# Minibinder variants against a bacterial zinc-finger protein

The target is a transcription factor zinc-finger domain-containing protein from Gammaproteobacteria.

Target sequence: MHCPQCKGYRLEPKLLEPDLLAASCKKCGGALLSLLNYRHWSEHHSAVHEVEKVEGLRVESGGDEVDDNHTAQLCPKCGRMMTKFRIGLENNNRIDLCSGCDEAWLDNGEWRLLKQLELHEKLPKIFTDEWQRNIRQQRQQQLVKSKYIALFGDEDFSKVDEFKNWLDQHPDKAEIKQYLIINYD

Starting binder: NNYSDIEENFLEMIEEFVEQWSEDRFFELYVRSGGTARTLRKLYERAKPRNKAMIRRLIRRQEAYERQ

Co-folded model of the target and the binder:
Amino acid sequence: MHCPQCKGYRLEPKLLEPDLLAASCKKCGGALLSLLNYRHWSEHHSAVHEVEKVEGLRVESGGDEVDDNHTAQLCPKCGRMMTKFRIGLENNNRIDLCSGCDEAWLDNGEWRLLKQLELHEKLPKIFTDEWQRNIRQQRQQQLVKSKYIALFGDEDFSKVDEFKNWLDQHPDKAEIKQYLIINYD
Amino acid sequence: NNYSDIEENFLEMIEEFVEQWSEDRFFELYVRSGGTARTLRKLYERAKPRNKAMIRRLIRRQEAYERQ
Repeated sequence: MHCPQCKGYRLEPKLLEPDLLAASCKKCGGALLSLLNYRHWSEHHSAVHEVEKVEGLRVESGGDEVDDNHTAQLCPKCGRMMTKFRIGLENNNRIDLCSGCDEAWLDNGEWRLLKQLELHEKLPKIFTDEWQRNIRQQRQQQLVKSKYIALFGDEDFSKVDEFKNWLDQHPDKAEIKQYLIINYD
Repeated sequence: NNYSDIEENFLEMIEEFVEQWSEDRFFELYVRSGGTARTLRKLYERAKPRNKAMIRRLIRRQEAYERQ
């Protein structure tokens, strides 16, 4: 098998964890992980110890660089097109999956990212419709908030957002909304 | 429910692939992978306006292929 990104480079054995073997490119650091091998590893590996508390599925920049693959990817094993699955909310990192071979491609540093997010023992959850929906919805919510922050500024947006949270819990919120849209000008 | 975010990911892959290579290359790989016109028609309904013409072209090609 050859690296899908680095012409002329073969994939070499690499342990992502004790007893978790992947095929890795020494040039780019990307790795092909068999989901069969992963499943075997996860069934025989106990719970992950929390490395550090990280809020909001966020990884602080300042360690090793985590690559983000924006390019179309072909499976190193069968040559089929791979579909990308989002890992988290803010990094835009995506894991490539070949559904025909059940092989996942991880860019350099993405296994470490999974561990920091406490997702490395929950990898199959990333490939579910529910996971992708939740990420897409949260990204959309962030985009909407960013739009109104740009329109109002941080201070005014905070006032509006605080009012919105108060209103959402109010027993008369429907009536309050009706009053607010009345225009006396 | 009929909505699937995995299908959205597939739409994104098509967009990126065609931009990086071509519609012809995508179609070749799609046929080789056992893709169907039914799948492309489902994706068409959810495609962003800027991509609908491309998906429609792919549907016509796939339908022609399937008639053989």

Every structure and binding outcome here is computed, not measured.

## The start of helix 1

The binder replacement I6Y is predicted to diminish binding relative to the starting design, which serves as the parent. I6 rests against target F85, T128 and D129, with a backbone hydrogen bond to D129. The variant has no reliable modelled placement, so the reason is an inference: tyrosine may be too bulky for this patch.

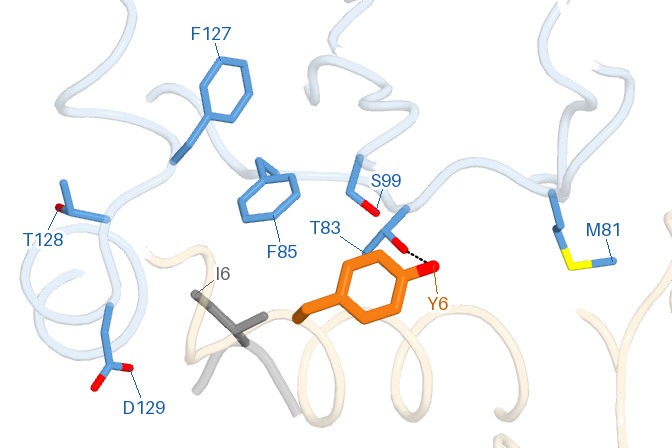
I6Y, with the old side chain in gray, the new one in orange and target residues including F85, T128 and D129 in blue. In every panel, a dashed line is a polar contact in that particular model; the discussion ignores those that don't recur across predictions.

I6S+E8Q is also expected to diminish binding. Serine gives up most of the nonpolar surface that meets target F85, while glutamine removes a negative charge beside target R136. The binding mode becomes uncertain, and neither replacement can be blamed alone.

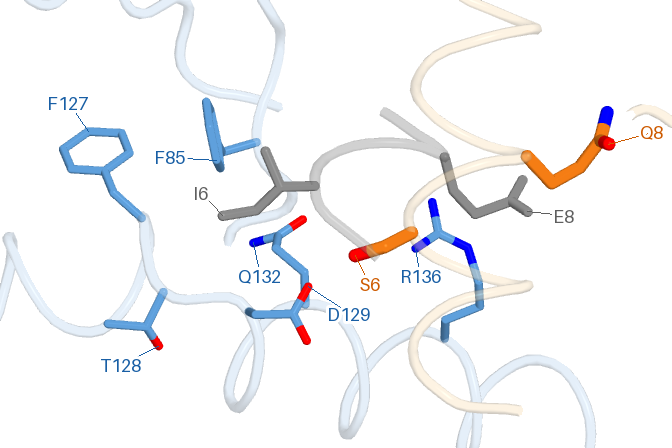
I6S+E8Q laid onto the parent's pose, near target F85, D129 and R136.

With I6D, predicted binding again diminishes. No dependable complex emerges, but aspartate would bring a negative charge against target F85 and the acidic D129. Together, the variants at this position suggest a preference for a medium-sized hydrophobic side chain.

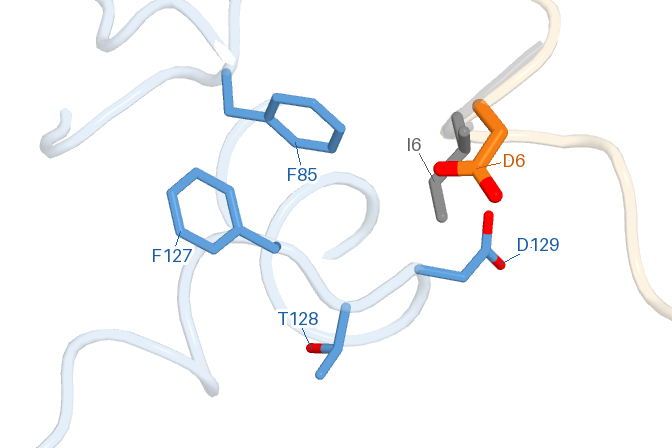
I6D laid onto the parent's pose, beside target F85, T128 and D129.

D5W is predicted to diminish binding. Although the parent's D5 lies near the like charge of target D129, it forms salt bridges with target R133 and R136. Tryptophan cannot pair with these arginines in the same way, which may explain why the variant has no clear placement.

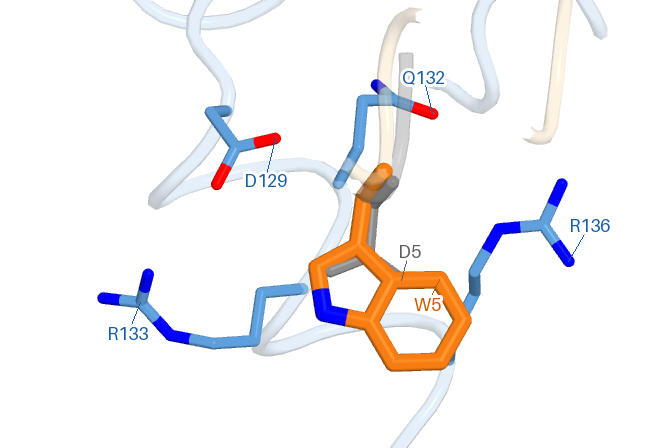
D5W among target D129, Q132, R133 and R136.

## The middle and far end of helix 1

The pair F10H+F17L diminishes computed binding. In the parent, F10 only grazes target T83, whereas F17 lies against target A72, L74 and M81. Leucine may cover that nonpolar patch less fully, but the new contacts are uncertain and the histidine could also be responsible.

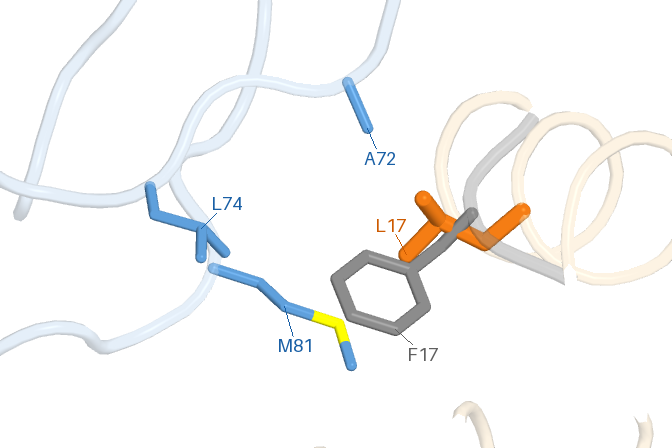
F17L beside target A72, L74 and M81.

E16Q is expected to diminish binding. Glutamine keeps roughly the shape of E16 but lacks the charge for its salt bridge to R94, on a target strand. The variant cannot be placed reliably, which suggests that the charge matters.

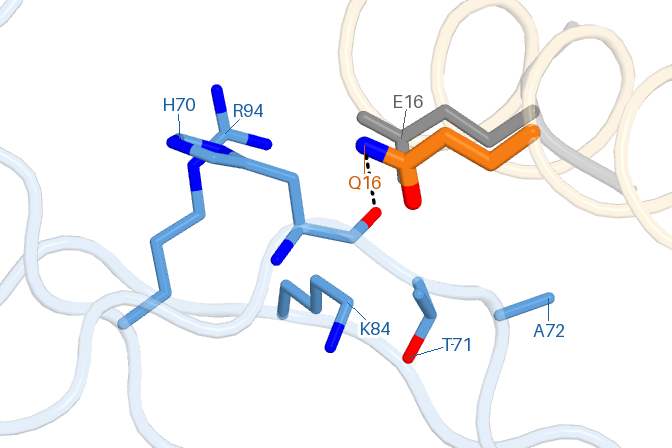
E16Q near target K84 and R94.

Modelled binding diminishes with N9T. The parent's N9 hydrogen-bonds to target Q132, R136 and the backbone of K84. Threonine's short, branched side chain probably cannot span these partners as the amide does, and the complex is left poorly defined.

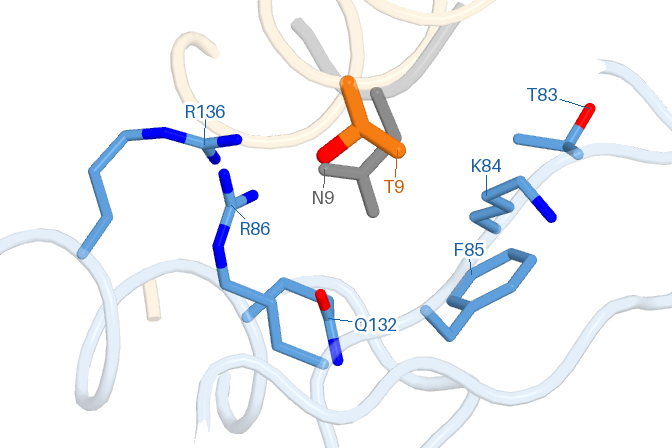
N9T laid onto the parent's pose, near target K84, Q132 and R136.

N9D is likewise predicted to diminish binding. Aspartate matches asparagine in size, but its charged side chain cannot donate a hydrogen bond. No trustworthy pose is available, though a need for a donor would explain why an acid fares poorly even beside target R136.

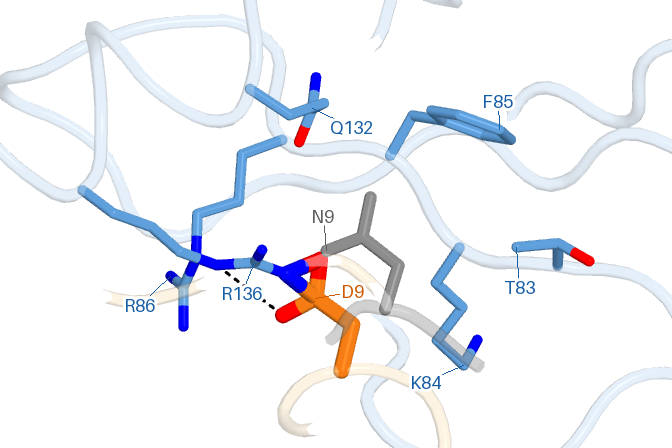
N9D with target K84, Q132 and R136.

N9E+E16D diminishes predicted binding as well. Glutamate lengthens position 9 and removes its donor, while aspartate shortens the reach from position 16 toward target R94. Either could account for the variant's uncertain placement.

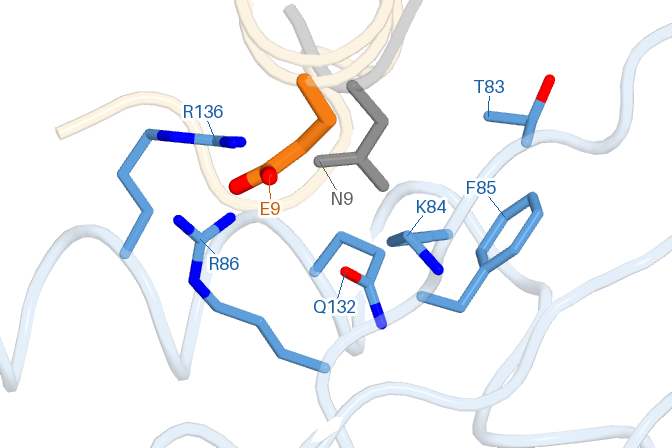
N9E laid onto the parent's pose, beside target K84, Q132 and R136.

## Helix 1 and the loop before it

E8L is predicted to boost binding, and this variant becomes the parent. Like the glutamate, L8 leans against target R136, and it may better suit the nonpolar stem of that arginine. In helix 2, binder L29 also gains contact with target L74.

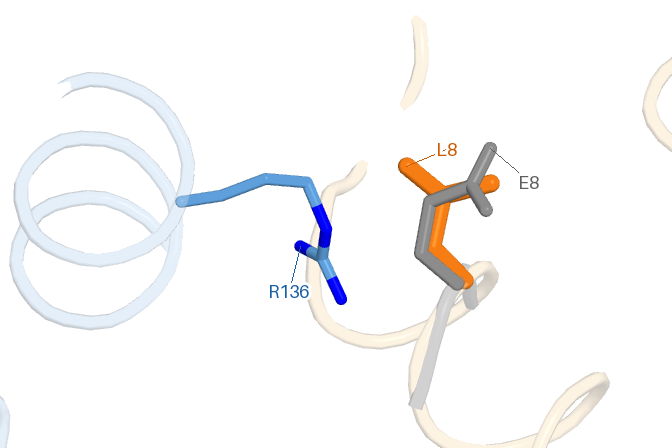
E8L beside target R136.

S4G leaves predicted binding about the same and is not kept. S4, in the loop before helix 1, hydrogen-bonds to target D129, which glycine only brushes. The salt bridge from binder D5 to target R133 also disappears, so these particular interactions appear dispensable here.

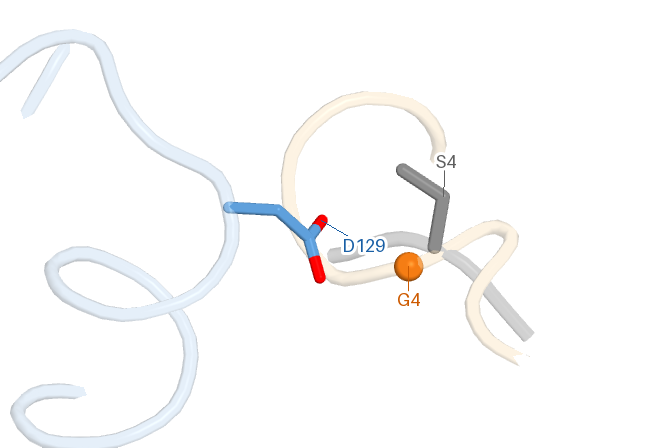
S4G next to target D129.

E12W is expected to diminish binding sharply. The parent's E12 forms salt bridges with target R86 and R136. A large neutral ring would forfeit that attraction and may crowd the site, and the variant finds no convincing bound position.

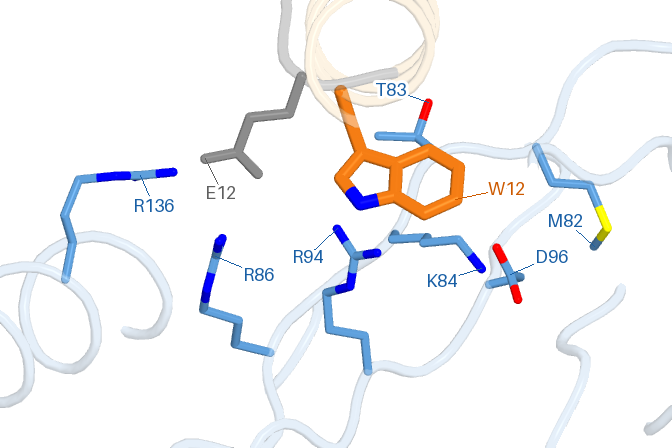
E12W laid onto the parent's pose, near target R86, R94 and R136.

M13T gives a large predicted boost to binding and is carried forward. The methionine rests on target M81, whereas T13 sits against target T83 and hydrogen-bonds to the backbone of K84. A small side chain with a hydroxyl seems well suited to this strand. Binder F10 also settles against target T83 and binder Q20 gains a hydrogen bond to the target H70 backbone, although binder E12 loses its salt bridge to target R86.

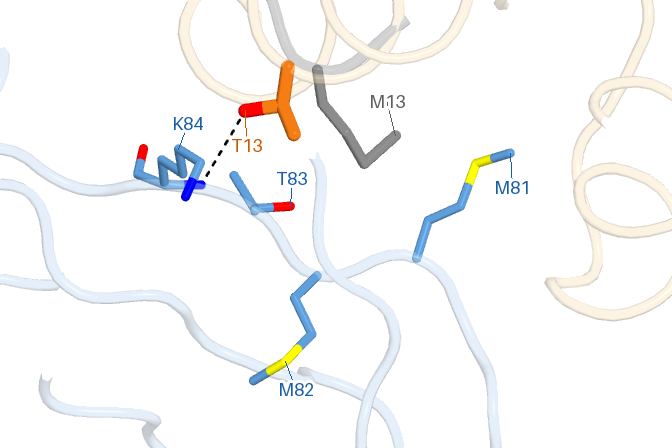
M13T alongside target M81, T83 and K84.

## Both helices and their connecting loop

N9W+R32Y greatly diminishes computed binding. In this parent, N9 hydrogen-bonds to target Q132 and R136, while R32 in helix 2 only skims target G79 and R80. Losing the amide is a plausible cause, given the other position 9 variants, but the pose is unreliable and the two effects cannot be separated.

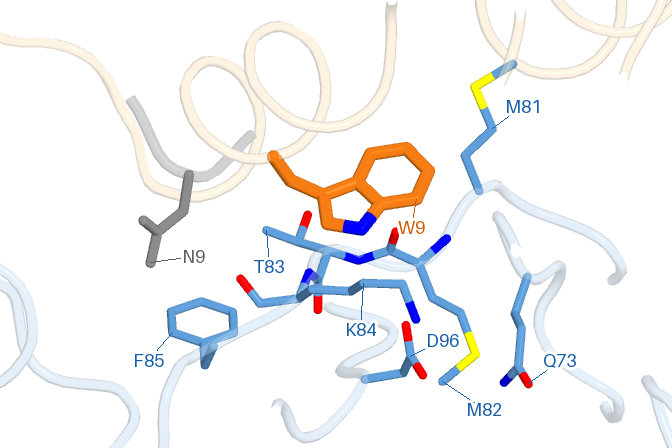
N9W laid onto the parent's pose, near target T83, K84 and F85.

W21Y+Y30S is predicted to boost binding, and both replacements pass into the parent. In the connecting loop, W21 lies against target L74, whereas Y21 hydrogen-bonds to the target A72 backbone. In helix 2, the contact of Y30 with target M81 dwindles to a light touch from serine. Binder I14 now meets that methionine and binder F26 no longer does. This variant alone cannot apportion the credit.

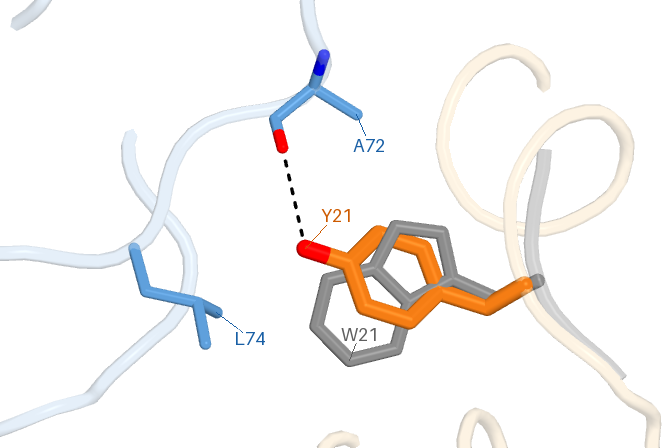
W21Y beside target A72 and L74.

The reversion S30Y is expected to diminish binding markedly. The restored tyrosine makes no stable target contact, and target M81 meets binder T13 and F26 instead of I14. Binder F17 loses target Q73, and binder Q20 loses its bond to the target H70 backbone. With Y21 present, serine is therefore favored, perhaps because its small size lets other residues seat better.

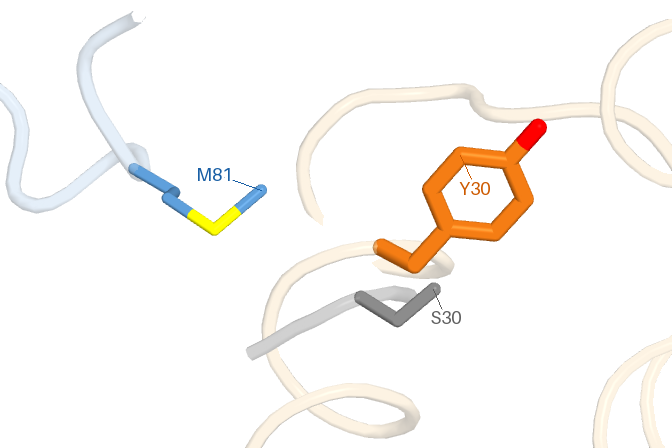
S30Y near target M81.

With D5L, predicted binding diminishes steeply. Leucine keeps the backbone hydrogen bond to target D129 and lies against target Q132, R133 and R136, but the salt bridges to the arginines are gone. So are the backbone bond to R136 and the bond from binder Y21 to target A72. As with D5W, nonpolar bulk seems a poor substitute for charge.

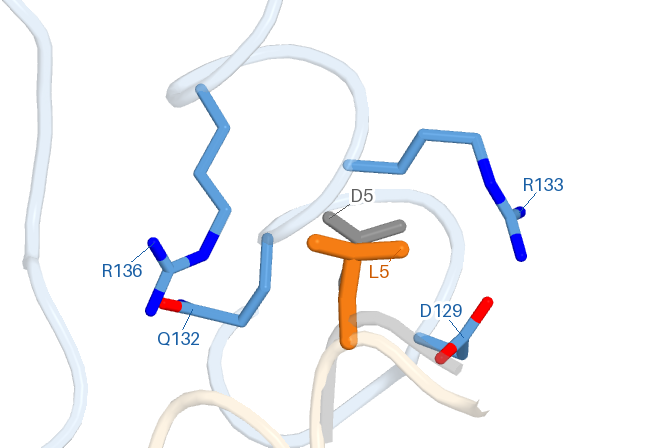
D5L among target D129, Q132, R133 and R136.

## What this target wants

The best design carries E8L+M13T+W21Y+Y30S and is predicted to bind far better than the start.

Final binder: NNYSDIELNFLETIEEFVEQYSEDRFFELSVRSGGTARTLRKLYERAKPRNKAMIRRLIRRQEAYERQ

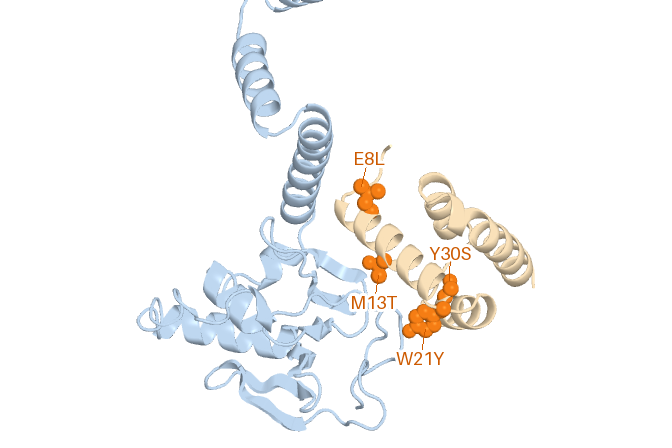
The final complex, with the target in pale blue, the binder in pale orange and the side chains that differ from the start as orange spheres.

The predictions favor an interface carried mainly by helix 1. Its acids at positions 5, 12 and 16 pair with target arginines: D5 with R133 and R136, E12 with R136, and E16 with R94. Between the acids, the preferred polar residues are asparagine at 9, bonding to target Q132 and R136, and threonine at 13, bonding to the target K84 backbone.

Nonpolar side chains are favored at binder position 6, where isoleucine meets target F85, and at 8, where leucine lies along target R136. Binder I14, F17 and L29 together cover the patch around target L74 and M81. Nearby, binder Q20, Y21 and S33 hydrogen-bond to the backbone of target loops, though their individual contributions are not established. Position 30 does better as a small serine, at least alongside Y21.

The predictions argue against removing the charge at binder positions 5, 12 or 16, placing tyrosine or aspartate at 6, giving up the amide at 9, and restoring the bulky ring at 30.